Q: How does a small protein grip a site that mixes greasy side chains with charged groups and backbone amides, which need new partners once water is displaced? The target is FabZ, the 3-hydroxyacyl-[acyl-carrier-protein] dehydratase of Magnetococcus marinus, and the design is a 68-residue minibinder.

Target sequence: MSTDPISLQEIMSFLPHRYPFLLIDRIVEVEQGKRILAIKNVSFNEPHFQGHFPDHPVMPGVLILEAMAQAGALLAGYTDPDSVRGQLVYFMAIDKARFRKPVLPGHQLNIEMTLLKRRREVWRFGGKAMVDGEVACEAEVMAMTRKREESHE

Starting binder: GRFETEVRINGERYVLELTDEVLRIRHGDEVRTFPVADMPLLPMARDQDPERHEHMAVLFAFFYAIRR

Predicted starting complex, target first:
């Protein structure tokens, strides 16, 4: 059984995000309908460090949650691609979120997201982002896929 | 542009209003206003697309909520 790395091209086929907001660098493991393990490498040259914070670079907590949400969206895409590909993803709820350690340049976030429940276009994920085996952030996220409003020329 | 939405954070209702100048967060009787100039991630998200702009505003509201 092949375990070839999932290419960035494939990630980009599921997520509409582009530079600098496509945060997932690699998918390590996907168990359809169940969980995903993904990687975000944190580098000092990322644009959000310009203002966060001079002389004290810390990855903004909002981007940690965004990376977790992107991993969840990828899990949803691999679970039901026909229902997810090309759709908008909206946060409906964020629960039980905790930030336990700062995330710094040079860190690698290991992001594990688990599908907790799905009902039609509504998905609930739980998970954590870890650095060196220790939890930096944990949360449950409820998101909804929505059909993109059609443009009219 | 102006955008308004509602989200639940830890079971509580927050109403967000986002303009080019401010992010306003309403929670019950409390209203807090944050200049967009202090949150450069918001215009960066807007430049990518409107849905990223809305998504980022929700995440900032979340951070406001957990610091209370």
């Amino acid at each position: 059984m092949s375990t070839d790395p999932i290419s960035l091209q494939e990630i980009m086929s599921f997520l509409p995000h582009r530079y600098p907001f496509l945060l997932i660098d690699r998918i390590v493991e996907v168990e359809q309908g169940k969980r995903i393990l993904a990687i975000k490498n944190v580098s000092f040259n990322e644009p959000h460090f310009q203002g966060h914070f001079p002389d004290h670079p810390v990855m903004p907590g909002v981007l940690i949650l965004e990376a977790m949400a992107q991993a969840g969206a990828l899990l949803a895409g691999y679970t039901d691609p026909d229902s997810v590909r090309g759709q908008l993803v909206y946060f409906m709820a964020i629960d039980k979120a905790r930030f336990r350690k700062p995330v710094l340049p040079g860190h690698q976030l290991n992001i594990e997201m688990t599908l907790l429940k799905r009902r039609r276009e509504v998905w609930r994920f739980g998970g954590k982002a870890m650095v060196d085996g220790e939890v930096a952030c944990e949360a449950e996220v409820m998101a909804m896929t929505r059909k993109r409003e059609e443009s009219h020329e | 542009g102006r955008f308004e939405t509602e989200v639940r954070i830890n079971g509580e209702r927050y109403v967000l209003e986002l303009t080019d100048e401010v992010l306003r967060i309403r929670h019950g009787d409390e209203v807090r206003t944050f200049p967009v100039a202090d949150m450069p991630l918001l215009p960066m998200a807007r430049d990518q697309d409107p849905e990223r702009h809305e998504h980022m505003a929700v995440l900032f509201a979340f951070f406001y909520a957990i610091r209370r």

A: In general, it has to match both shape and polarity. The structures and binding effects discussed here are model predictions, so experiments could tell a different story. Each mutant is built on and compared with the template, meaning the best design so far.

Q: What does A45→L/M56→G do, with a substitution in each of the binder's helices?

A: It ranks about level with the start. Leucine adds bulk to the first helix and glycine strips a side chain from the second, but neither design is placed reliably on FabZ, so there are no contacts to compare.

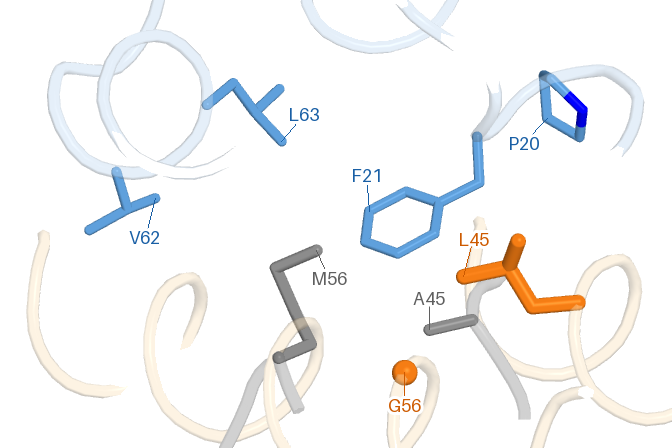
A45→L/M56→G, with old side chains in gray, new ones in orange, and target P20, F21, V62 and L63 in blue. Each close-up shows one of several predicted models, with close polar atoms joined by dashes; the description keeps to bonds found in a majority of the models.

Q: And N10→G/H55→L?

A: This mutant ranks lower. It removes polar side chains from a loop and the second helix, but its position on the target is uncertain too, leaving the drop unexplained.

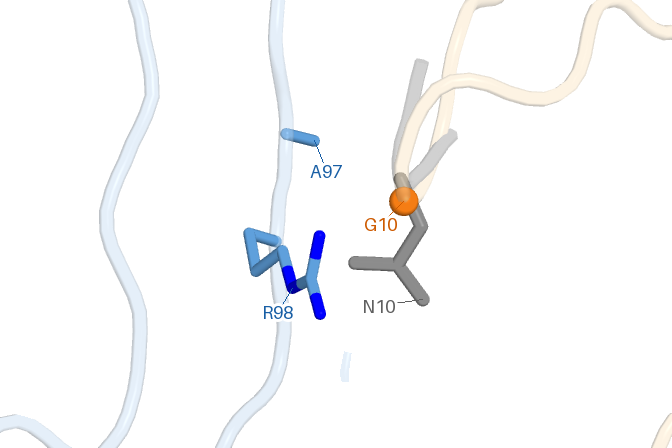
N10→G near target A97 and R98, with the old binder laid onto the new pose.

Q: What about A45→L/F62→L?

A: The ranking hardly moves. Unlike the start, this mutant has a credible pose, with binder L45 against target F21 and binder L62 against target L65 and I94. Those nonpolar contacts bring no evident advantage.

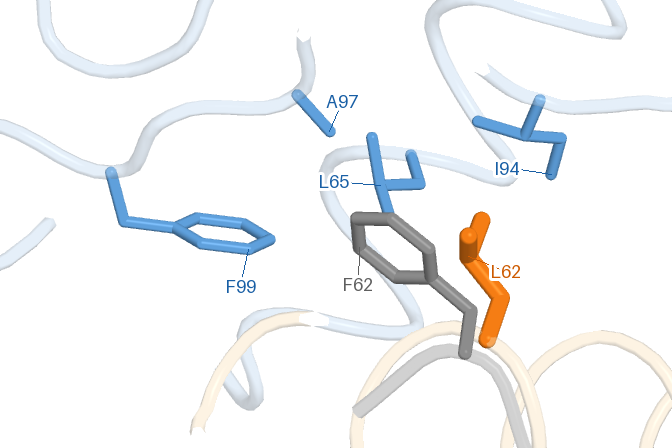
F62→L among target L65, I94, A97 and F99.

Q: How does R8→M/E51→V fare?

A: Predicted affinity is essentially unchanged. Charges in the first strand and second helix give way to hydrophobic groups, and the binding geometry remains unresolved.

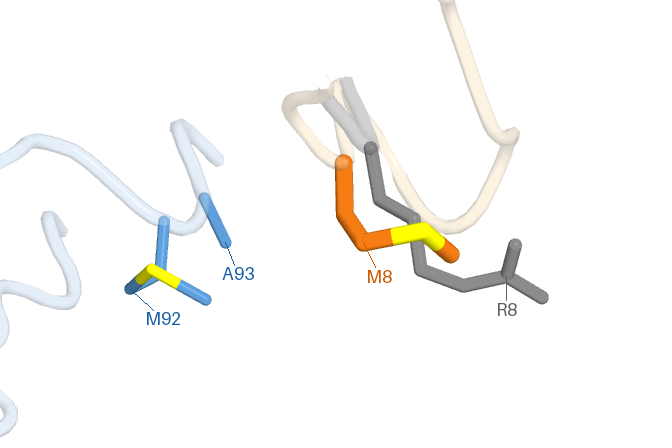
R8→M beside target M92 and A93.

Q: What about R52→Q, in the second helix?

A: It ranks much like the start. The neutral glutamine rests against target F21, whereas the arginine has no dependable placement, but that contact is not enough to displace the template.

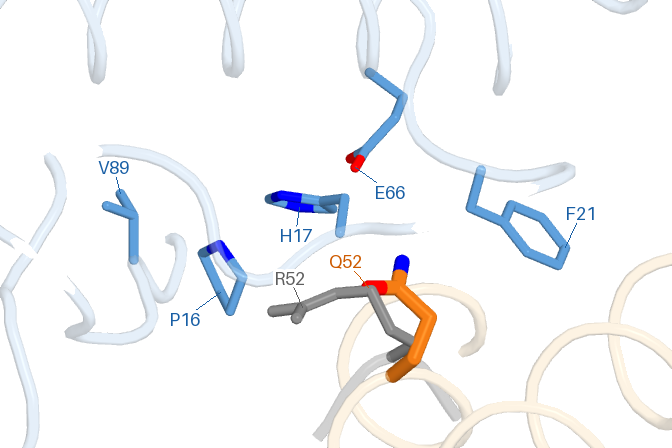
R52→Q with target P16, H17, F21, E66 and V89.

Q: What happens with L41→G/F62→I?

A: The ranking stays about the same. Binder I62 settles against target V62, F91 and I94, while the glycine in the first helix finds no lasting partner. Without a trustworthy starting pose, opposing effects cannot be told from neutral ones.

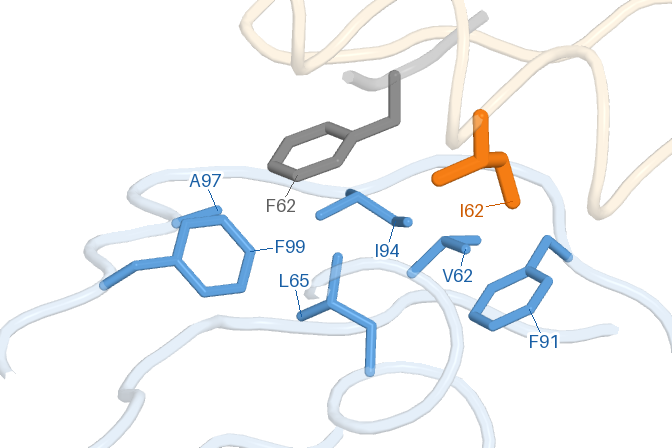
F62→I amid target V62, L65, F91 and I94.

Q: And the neighboring substitutions E51→D/R52→L?

A: They are expected to enhance affinity, and this mutant becomes the template. A defined pose replaces the uncertain one: binder D51 touches target L88 and Y90 and hydrogen-bonds to the latter, while binder L52 meets target F21. Leucine plausibly suits that aromatic surface better than a charged arginine, though the credit belongs to the pair.

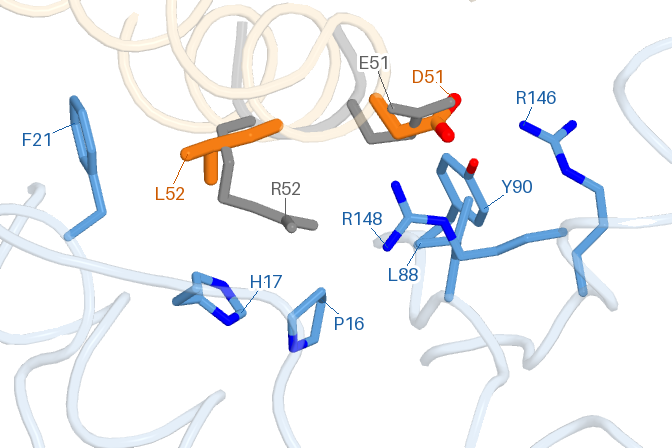
E51→D/R52→L with target F21, L88, Y90 and R148.

Q: What does D49→Q do in the loop between the helices?

A: It ranks lower. The template's aspartate forms a salt bridge with target R148, which neutral glutamine cannot reproduce, and the mutant has no reliable pose. The charge pair probably helps position the binder.

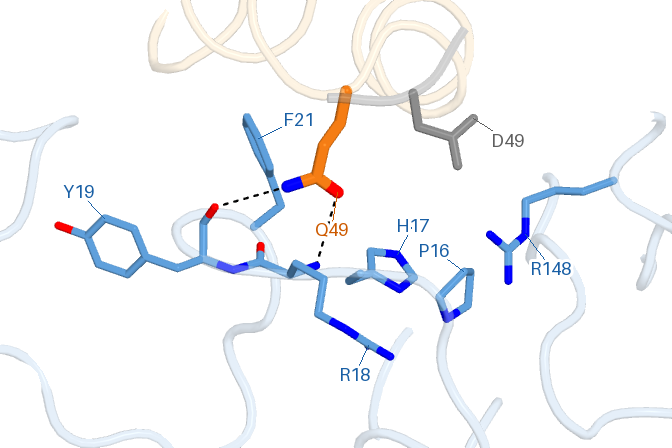
D49→Q with target R18, Y19, F21 and R148.

Q: How about R8→L/H55→Y?

A: Affinity is expected to fall. Binder R8 pairs its backbone with target M92 and I94, but leucine keeps only the M92 link. Binder H55 hydrogen-bonds to target E66 and the V89 backbone, whereas tyrosine merely leans on E66 and F91. Bonds to target D95 and R18 also disappear, and new packing elsewhere apparently fails to compensate.

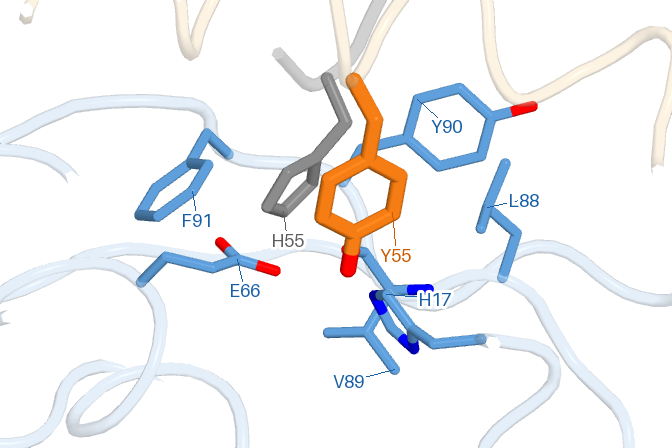
H55→Y near target E66, V89, Y90 and F91.

Q: What comes of V7→A/L41→A?

A: It ranks far lower. In the template, binder V7 lies against target M92, and binder L41 against target F21 and L63. With alanines, no convincing pose remains, perhaps because separate hydrophobic patches lose cover together.

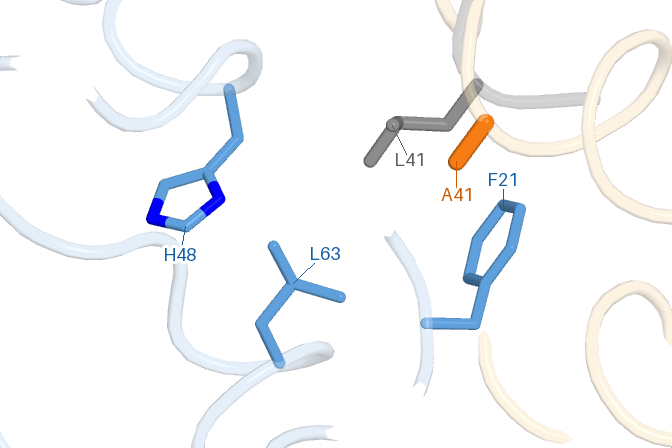
L41→A beside target F21, H48 and L63.

Q: And G11→Y, in the loop after the first strand?

A: That is expected to reduce affinity. Tyrosine retains glycine's backbone hydrogen bond to target D95 and adds packing there, while binder R8 gains a salt bridge to the same aspartate. These contacts do not explain the decline; the loop may prefer glycine's conformational freedom.

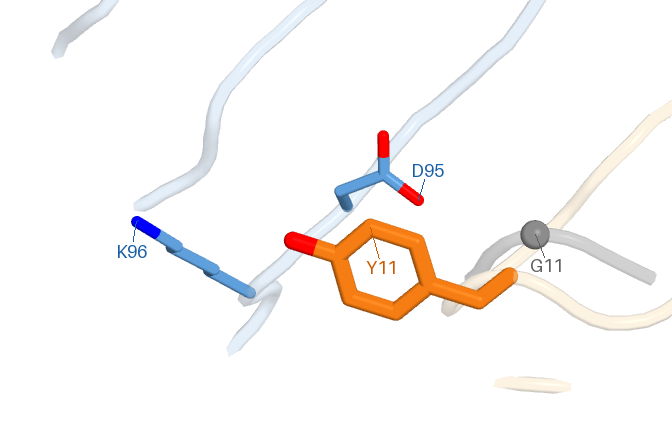
G11→Y next to target D95 and K96.

Q: What about N10→Y/E54→S?

A: It ranks below the template. Tyrosine preserves the backbone bonds to target I94 and D95 and adds packing, but bonds to the target backbone at A97 instead of K96. Serine gives up binder E54's glancing contact with target Y90. Neither change clearly accounts for the result.

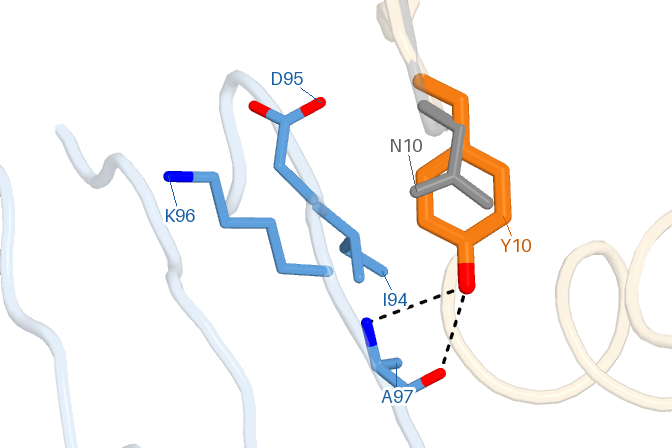
N10→Y along target I94, D95, K96 and A97.

Q: What does F62→L do alone?

A: On this template, it ranks lower. Phenylalanine reaches target L65, I94, A97 and F99, while leucine reaches only L65 and I94. Binder N10 and G11 also lose their backbone bonds to target D95. The ring may help seat that loop in this pose, a role it need not have in the poorly placed start.

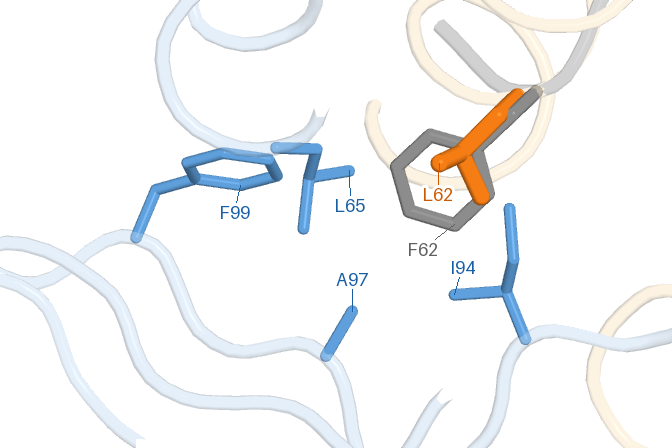
F62→L facing target L65, I94, A97 and F99.

Q: How does I9→V, in the first strand, compare?

A: It ranks higher and is carried forward. Isoleucine only grazes target I94 and D95, whereas the shorter valine sits against I94. Binder F62 gains contact with target F91 and A93, and binder I66 with target I94. Trimming the side chain seems to allow a closer fit, despite some lost contacts, including binder H55's bond to target V89.

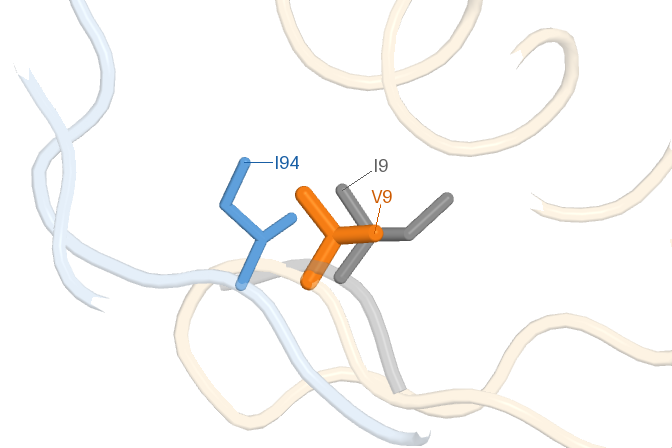
I9→V beside target I94.

Q: And F62→L/F63→E, both in the second helix?

A: The pair is expected to reduce affinity. Leucine keeps target F91 and I94 but loses M92 and A93. Binder F63 covers target G61, V62 and F99, of which glutamate here retains only V62. Since F62→L alone ranks lower on the previous template, the glutamate is not necessarily to blame.

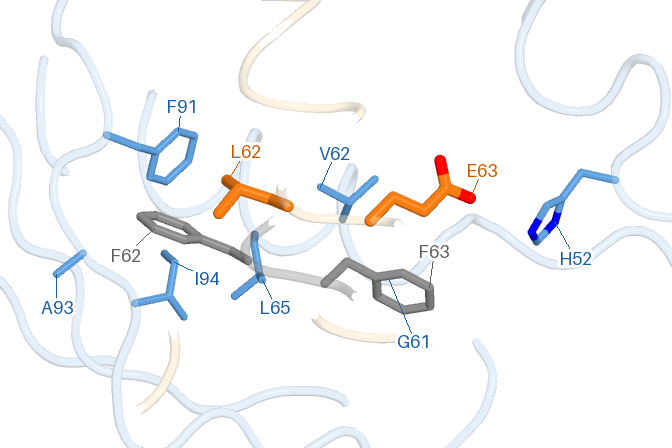
F62→L/F63→E with target G61, V62, F91, A93 and I94.

Q: What is the effect of D49→I/L52→K?

A: A large reduction in affinity is expected. The template's salt bridge to target R148 loses its acid, the leucine against target F21 becomes a charged lysine, and the binder can no longer be placed with confidence. Either substitution could contribute.

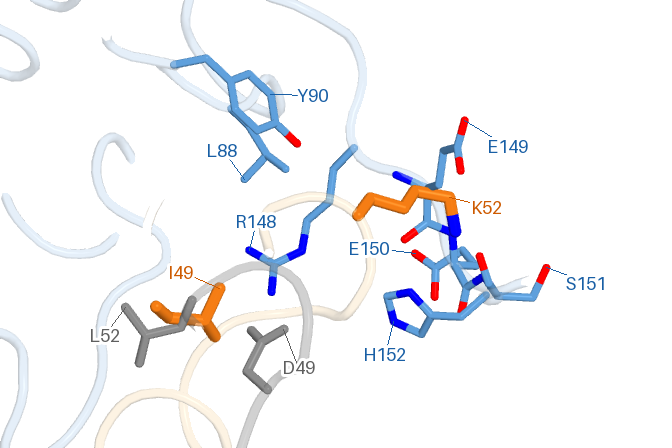
D49→I/L52→K laid onto the earlier design's pose, near target L88, Y90 and R148.

Q: What about V7→H/F62→Q?

A: This mutant ranks far below the template. Histidine only brushes target M92, where valine makes firm contact, and glutamine keeps just I94 of the target stretch from F91 to I94. Binder V9 and I66 also lose packing. Polar groups appear poorly suited to this hydrophobic face, although their separate effects are unknown.

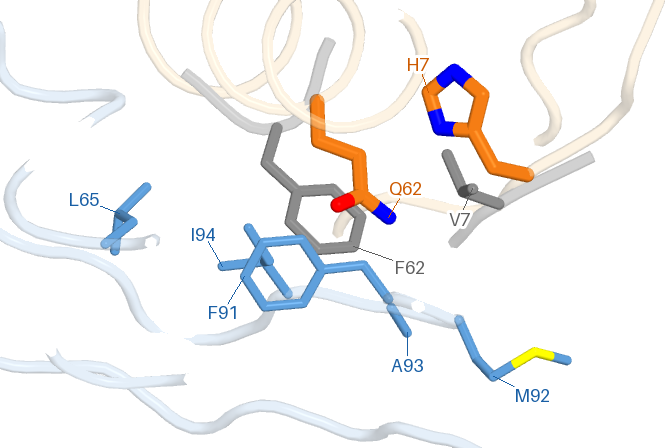
V7→H/F62→Q with target L65, F91, M92, A93 and I94.

Q: How does D51→S/F63→E fare?

A: It ranks higher and becomes the template. Binder position 51 trades contact with target L88 and a salt bridge to R148 for a hydrogen bond from its own backbone to target Y90. Binder E63 keeps phenylalanine's contacts with target G61, V62 and F99 and adds hydrogen bonds to the G61 and V62 backbone.

Those residues begin a target helix, where free amide NH groups typically welcome a carboxylate. The bonds are absent in F62→L/F63→E, so the glutamate may depend on its neighbors, and its contribution cannot be separated from the serine's.

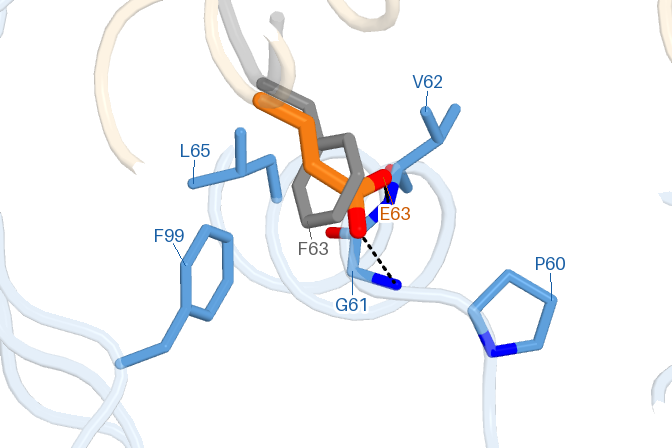
F63→E near target P60, G61, V62 and F99.

Q: And Q48→I, in the first helix?

A: It is expected to reduce affinity. Glutamine hydrogen-bonds to the backbone of target R18 and Y19 while lying against R18 and F21. Isoleucine keeps only the F21 contact, suggesting that the amide is what this position needs.

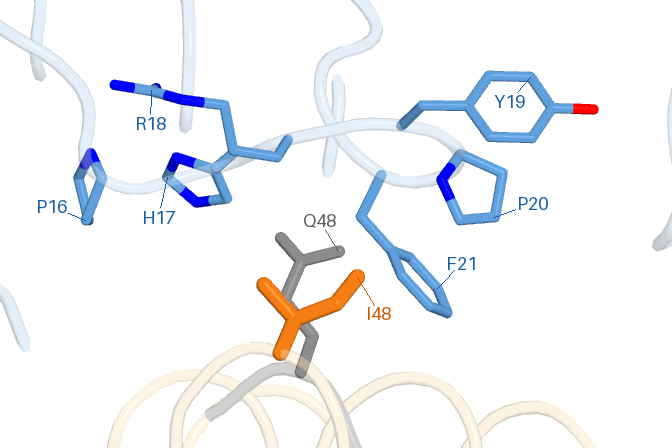
Q48→I beside target R18, Y19 and F21.

Q: Which design is best overall?

A: The one carrying I9→V/E51→S/R52→L/F63→E relative to the start. It ranks far higher than the start and has a confidently predicted interface.

Its sequence is: GRFETEVRVNGERYVLELTDEVLRIRHGDEVRTFPVADMPLLPMARDQDPSLHEHMAVLFAFEYAIRR

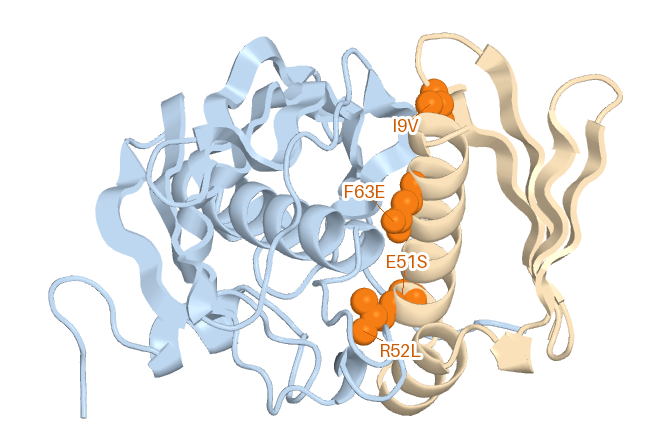
The final complex, with the target pale blue, the binder pale orange, and side chains that differ from the start as orange spheres.

Q: So what does this target want from a binder?

A: The predictions favor backbone pairing beside a hydrophobic core. Binder R8 and N10 pair with the target strand at M92 and I94, supported by valines at binder positions 7 and 9 and glycine at 11. Binder L41, M44, A45, L52 and M56 surround target F21. Binder L59 and an aromatic F62 cover target F91, while binder I66 and R67 meet target F99.

Specific polar partners complete the modelled fit: binder Q48 for the target backbone at R18 and Y19, binder D49 for target R148, and binder H55 for target E66. Binder S51 and E63 are favored together, reaching target Y90 and the helix start at G61.

The predictions argue against removing the acid at 49 or the amide at 48, putting tyrosine at 11, or shrinking F62 once the interface is established. The steepest predicted losses come from paired substitutions that shorten hydrophobic side chains at 7 and 41, make 7 and 62 polar, or disrupt 49 and 52 together.